Antibody Fv design against a Bacteroidota sorting-domain protein

The site posed a mixed chemical problem: hydrophobic side chains lay exposed on beta strands among lysines, arginines and accessible backbone groups. A binder had to cover the nonpolar surface while accommodating the charges and hydrogen bonds around it. The target was a secretion system C-terminal sorting domain-containing protein from Bacteroidota. All complexes were modelled and all outcomes predicted from them, with nothing measured.

Target sequence: MDCPPAPKPFTDKCIQMHIESLQPMLVEDSSHLTVLDCTTGRLVLKVLDIQGRVAKTVVTSMEEGNQRIALNMSDLRSGVYVLNAFFRDSFIKSFRFTKQ

Starting Fv: VH: EVQLQESGPSLVKPSQTLSLTCSVTGDSITRMILSWIRKFPGNKLEYMGYISDDGSTKYHPSLKSRISITRDTSKNQYYLQLNSVTTEDTATYYCASFFGAVWGAGTTVTVSS VL: DIVLTQSPATLSVTPGDSVSLSCRASQSVDFLLHWYQQKSHESPRLLIKYADELESGIPSRFSGSGSGTDFTLSINSVETEDFGMYFCQQNNFRGSTFGGGTKLEIK

Residues were numbered sequentially along each chain, without an antibody scheme. At the start, heavy-chain D27 formed a salt bridge with target R53, and heavy-chain D53 and D54 paired with target K46. Heavy-chain I33 and F99 covered target L48. Light-chain F31 and Y50 met target V82, light-chain F93 lay against target F86 and F91, and light-chain D52 and E53 paired with target R96. Each trial was built on and compared with the best design so far, called the template.

1. With R to N at light-chain position 94, estimated affinity was higher than that of the starting template. Both side chains rested against target F91 and hydrogen-bonded to its backbone, so the shorter amide may have done the same job with less flexibility to lose. Light-chain L32 also gained contact with target S94, while light-chain Y50 lost its packing against target R96. The variant became the template.

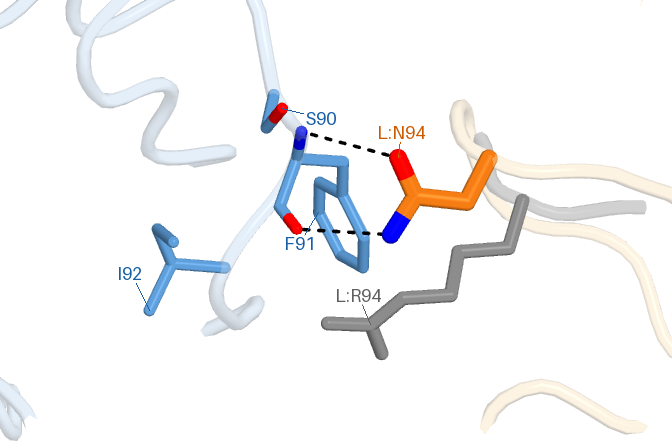
R to N at light-chain position 94, with the old side chain gray, the new one orange and target S90, F91 and I92 blue. In every panel, a dashed line is a polar contact in that particular model; the text follows the consensus of the predictions, so the two can differ.

2. Set against the template, I to T at heavy-chain position 33, with F to H at light-chain position 31 and Y to D at light-chain position 50, was predicted to be far worse. The original residues had covered target L48, V54, V82, F95 and their neighbours. No reliable binding pose emerged, plausibly because all three replacements brought more polar groups to a hydrophobic surface. None was kept.

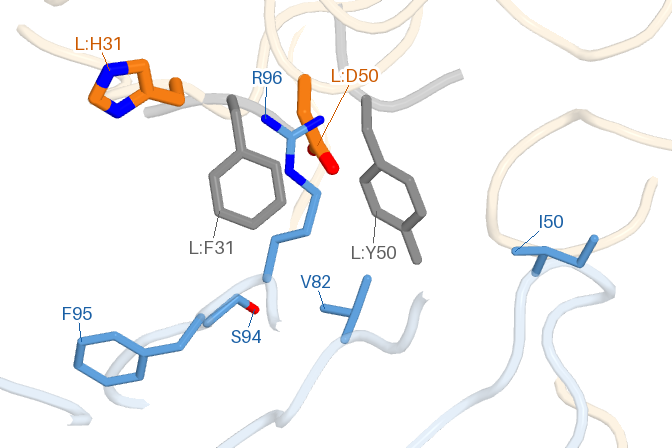
F to H at light-chain position 31 and Y to D at 50, near target I50, V82 and R96.

3. F to S at heavy-chain position 99 with F to Y at light-chain position 31 was modelled as a large impairment. The serine gave up packing against target L48 and only grazed the adjacent loop. The tyrosine traded broad packing for hydrogen bonds to the backbone of target S94 and F95, and light-chain Y50 lost target I50. The new bonds apparently could not repay these losses, and the template stood.

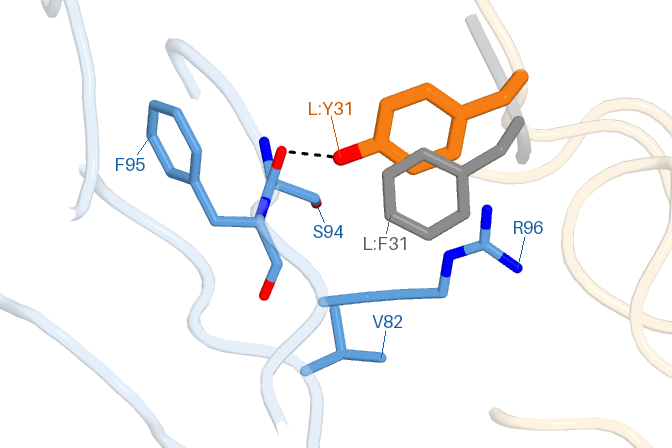
F to Y at light-chain position 31, beside target V82, S94, F95 and R96.

4. Once F to V at light-chain position 93 was introduced, the Fv became a far weaker predicted binder. The ring had lain against target N84, F86 and F91, and the variant could not be placed with confidence. Valine, though hydrophobic, probably lacked the reach and flat face for this aromatic patch. The phenylalanine stayed.

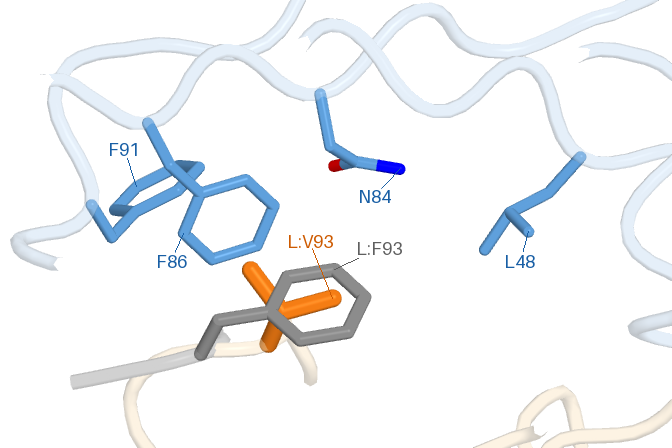
F to V at light-chain position 93, among target L48, N84, F86 and F91.

5. For D to E at heavy-chain position 54 with F to T at light-chain position 31, estimated affinity was far below the template's. Glutamate preserved the salt bridge to target K46, whereas threonine merely brushed target R96 where the ring had also covered V82, S94 and F95. The missing ring seemed the likelier cause, despite contacts gained elsewhere. Both replacements were dropped.

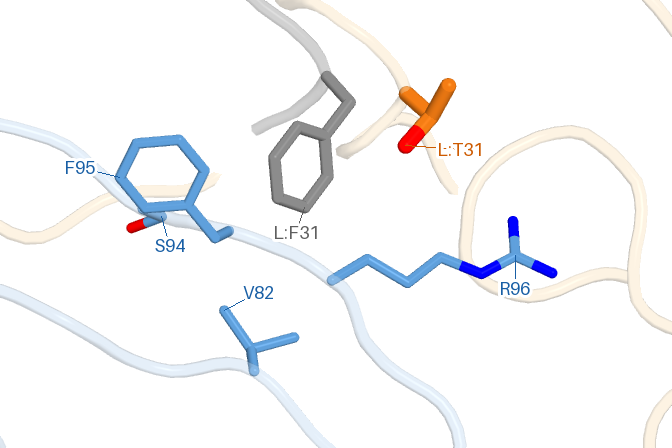
F to T at light-chain position 31, facing target V82, S94, F95 and R96.

6. Compared with the template, N to I at light-chain position 94 was predicted to be worse. Isoleucine still touched target F91 but lost the hydrogen bond to its backbone, and light-chain Y50 lost contact with target I50. Arginine and asparagine had both made that bond, suggesting that the position favored a donor. The asparagine was retained.

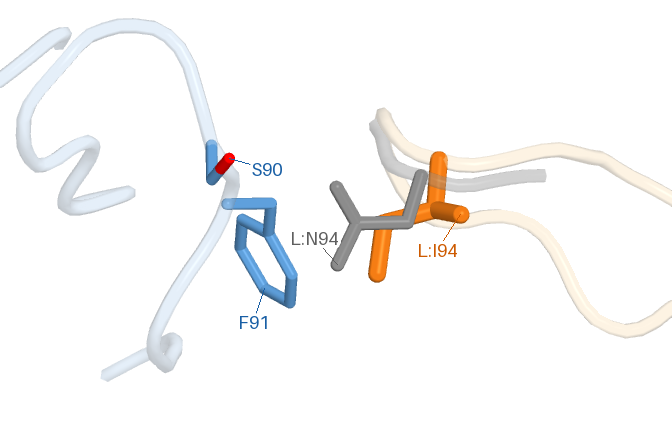
N to I at light-chain position 94, next to target S90 and F91.

7. D to Y at heavy-chain position 27, with F to Y at light-chain position 31 and F to I at light-chain position 93, amounted to a large predicted impairment. No dependable pose was found. Removing the acid paired with target R53 may have contributed, as may losing the ring against target F86 and F91, as in trial 4. The template was unchanged.

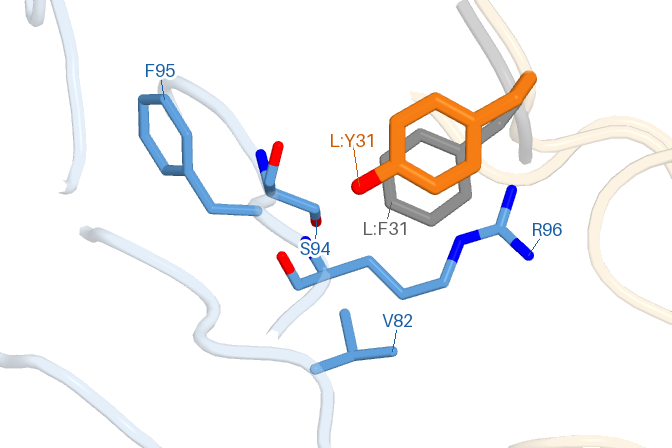
F to Y at light-chain position 31, overlaid on the template's pose near target V82, S94, F95 and R96.

8. With R to K at heavy-chain position 31 and S to G at heavy-chain position 52, predicted binding became neither appreciably tighter nor weaker. Lysine kept the backbone-to-backbone hydrogen bond with target V54, though its charge sat near target R53. Glycine lost serine's hydrogen bond to target K46, which therefore looked dispensable. The pair was not carried forward.

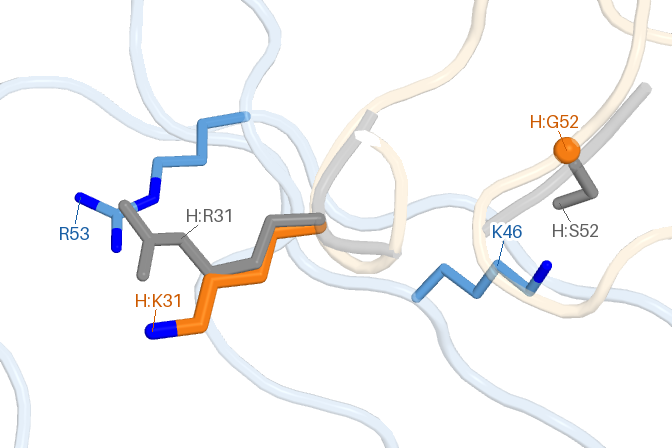
R to K at heavy-chain position 31 and S to G at 52, with target K46 and R53.

9. The light-chain variant with F to T at position 31, Y to L at position 50 and D to F at position 52 had lower estimated affinity than the template. Threonine again only grazed target R96, leucine kept target V82 but lost I50, and phenylalanine exchanged the salt bridge to target R96 for packing. New contacts with target L48 and V82, and a hydrogen bond from the leucine's backbone to R96, may have softened the loss. The template stood.

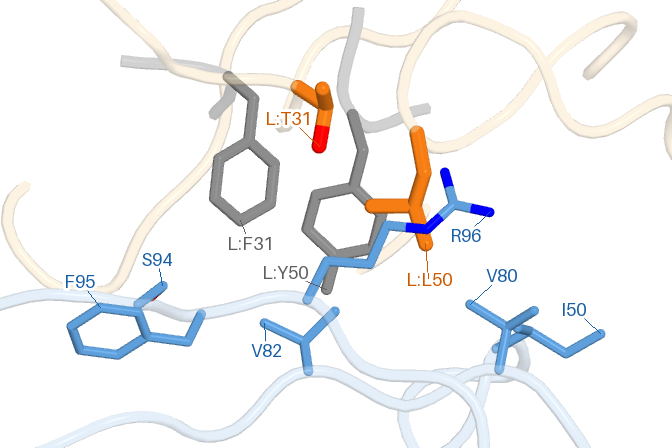
Y to L at light-chain position 50 and F to T at 31, around target I50, V82 and R96.

10. Relative to the template, F to Y at light-chain position 31 with Y to I at light-chain position 50 was computed to be worse. The new tyrosine retained only target R96 among the phenylalanine's partners. Isoleucine met target V82 and R96, and heavy-chain F98 and F99 gained hydrophobic contacts, but these seemingly did not offset the reduced coverage. Neither replacement was kept.

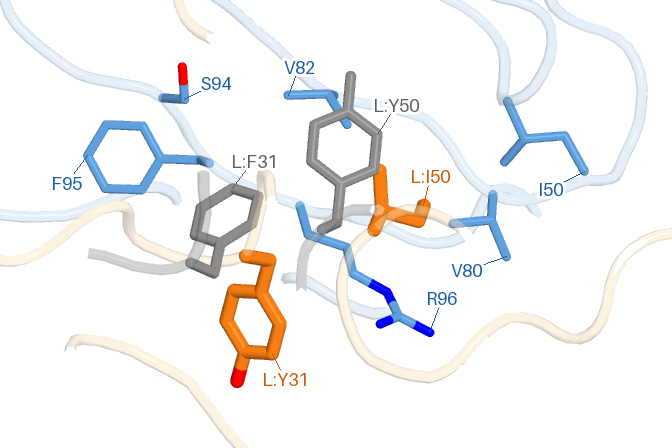
Y to I at light-chain position 50 and F to Y at 31, around target V82, F95 and R96.

11. D to K at light-chain position 30 with L to T at light-chain position 32 was a large predicted setback. The aspartate had lain at the edge of target K93 and S94, and the leucine against target F91 and S94. Charge repulsion and lost packing were both plausible, but there was no trustworthy pose to distinguish them. The variant was discarded.

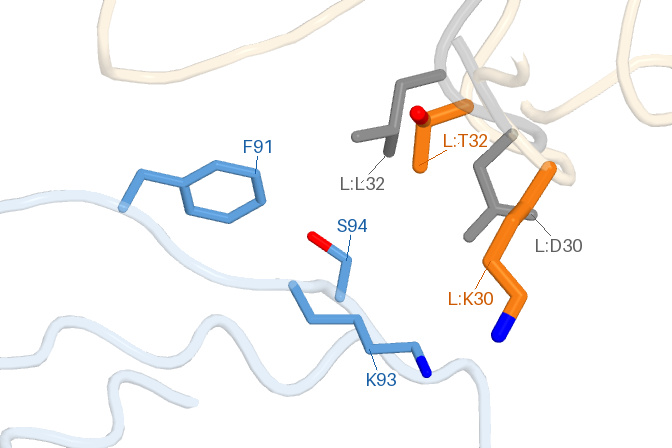
D to K at light-chain position 30 and L to T at 32, near target F91, K93 and S94.

12. After K to D at light-chain position 49, the Fv was expected to bind more weakly. This framework lysine had lain along target I50 and hydrogen-bonded to its backbone. Aspartate scarcely reached it, presumably being too short and lacking a donor. The lysine stayed.

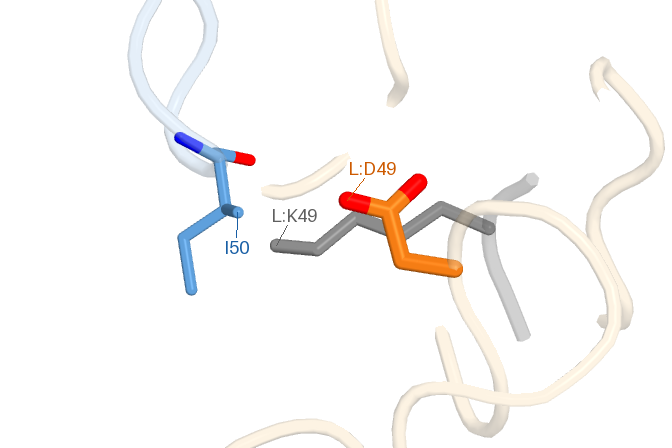
K to D at light-chain position 49, beside target I50.

13. With D to F at heavy-chain position 53, D to E at heavy-chain position 54 and N to M at light-chain position 94, estimated affinity fell far below the template's. The replacements removed one acid facing target K46 and the donor to the target F91 backbone. Either loss could have mattered, but the modelled complex was too uncertain to say. The template remained.

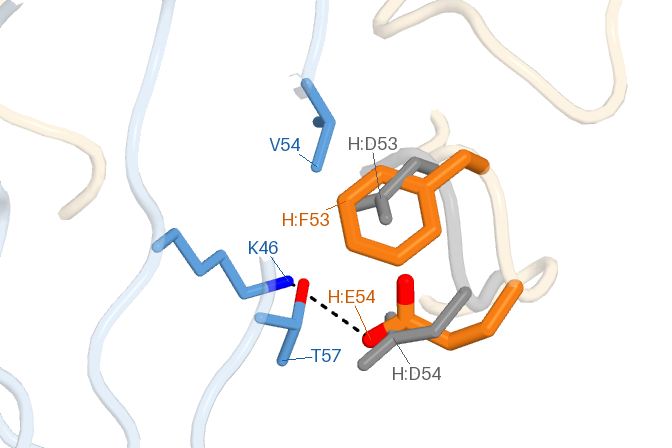
D to F at heavy-chain position 53 and D to E at 54, with target K46, V54 and T57.

14. Against the template, D to A at heavy-chain position 53, F to R at heavy-chain position 99 and Y to F at light-chain position 50 were together predicted to be far worse. No convincing pose resulted. Deleting a salt bridge to target K46 and placing a charge by target L48 looked harsher than removing a hydroxyl near target V82, though the effects were not separated. All were dropped.

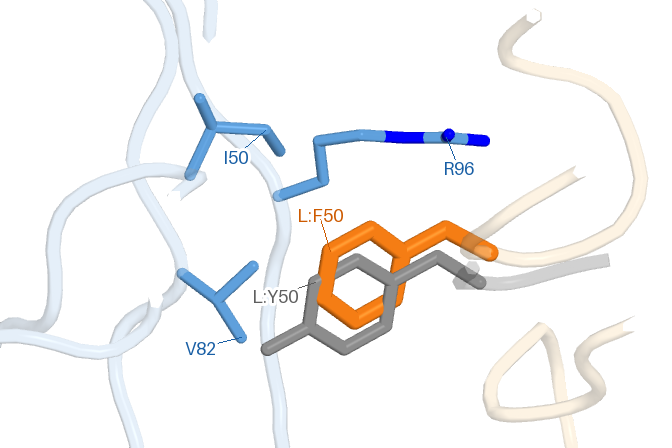
Y to F at light-chain position 50, near target I50, V82 and R96.

15. F to Y at heavy-chain position 99, with F to S at light-chain position 31 and Y to R at light-chain position 50, was modelled as a severe impairment. The new tyrosine kept target L48 and G52 and added a hydrogen bond to target N84. Serine made no stable contact and arginine only glancing ones, while light-chain L32 and K49 also lost packing. The damage probably came from the light chain, and the template stood.

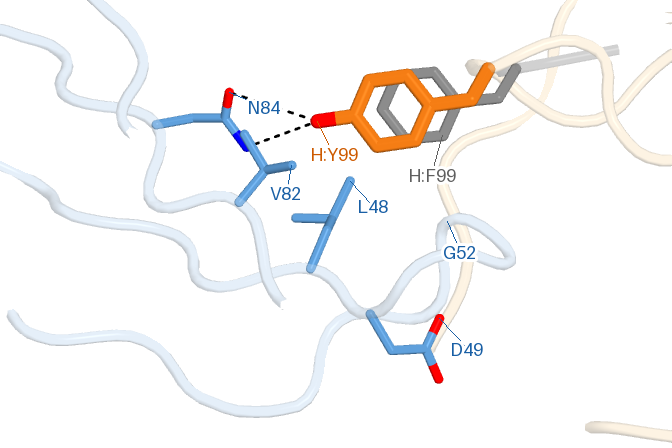
F to Y at heavy-chain position 99, among target L48, G52, V82 and N84.

16. Once F to Q at heavy-chain position 99 and E to K at light-chain position 53 were introduced, the Fv became a tighter predicted binder. Glutamine stayed against target G52 but lost L48, and lysine gave up the salt bridge to target R96. These contacts did not explain the gain, and neither replacement could be credited alone. Both entered the template.

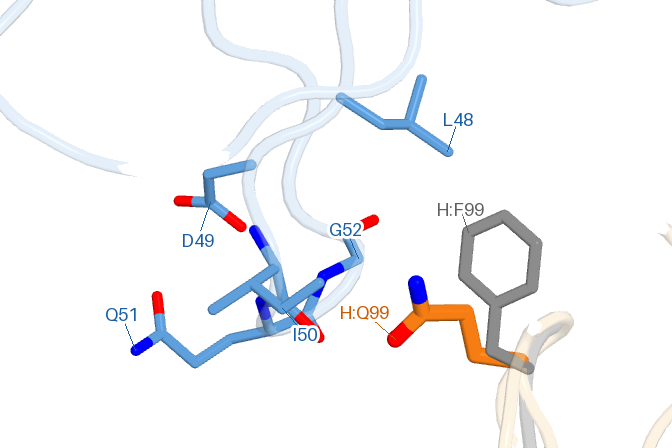
F to Q at heavy-chain position 99, along target L48 through G52.

17. The light-chain variant with K to E at position 53, N to A at position 91 and F to Y at position 93 had higher estimated affinity than the template. Tyrosine preserved the ring's contacts with target N84, F86 and F91 and added a hydrogen bond to N84, a plausible but unisolated source of the gain. The restored glutamate only skimmed target I50, and light-chain position 91 made no lasting contact before or after. Light-chain K49 lost its packing against target I50. All three replacements were kept.

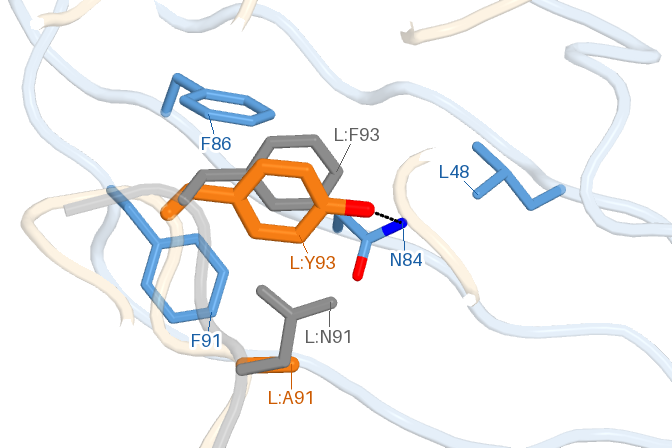
F to Y at light-chain position 93 and N to A at 91, near target N84, F86 and F91.

The trial 17 variant was the best overall, with a confidently modelled interface and far better predicted binding than the start. It differed by heavy-chain Q99, which now hydrogen-bonded to the target I50 backbone, and by light-chain A91, Y93 and N94.

Final Fv: VH: EVQLQESGPSLVKPSQTLSLTCSVTGDSITRMILSWIRKFPGNKLEYMGYISDDGSTKYHPSLKSRISITRDTSKNQYYLQLNSVTTEDTATYYCASFQGAVWGAGTTVTVSS VL: DIVLTQSPATLSVTPGDSVSLSCRASQSVDFLLHWYQQKSHESPRLLIKYADELESGIPSRFSGSGSGTDFTLSINSVETEDFGMYFCQQANYNGSTFGGGTKLEIK

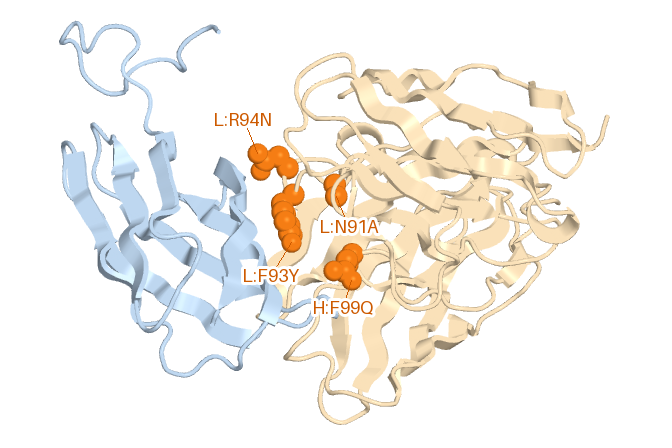
The final complex, with the target pale blue, the binder pale orange and side chains differing from the start as orange spheres.

The predictions favored light-chain rings over the target's hydrophobic strands. Light-chain position 93 called for an aromatic against target F86 and F91, with tyrosine also able to bond to N84. Light-chain F31 and Y50 were best left over target V82: every variant replacing either fared worse, although always with other replacements present. Heavy-chain position 99 did not need a ring and accepted glutamine.

Around this core, the predictions favored hydrogen-bond donors facing the target backbone, namely light-chain N94 at target F91 and light-chain K49 at target I50. The best design also kept heavy-chain D27, D53 and D54 and light-chain D52 opposite the target's positive charges, along with hydrophobic heavy-chain I33 and light-chain L32, though none was tested alone. The clearest things to avoid were on the light chain: a small aliphatic residue at position 93, a nonpolar one at 94, an acid at 49 and, less certainly, anything smaller or more polar than phenylalanine at 31.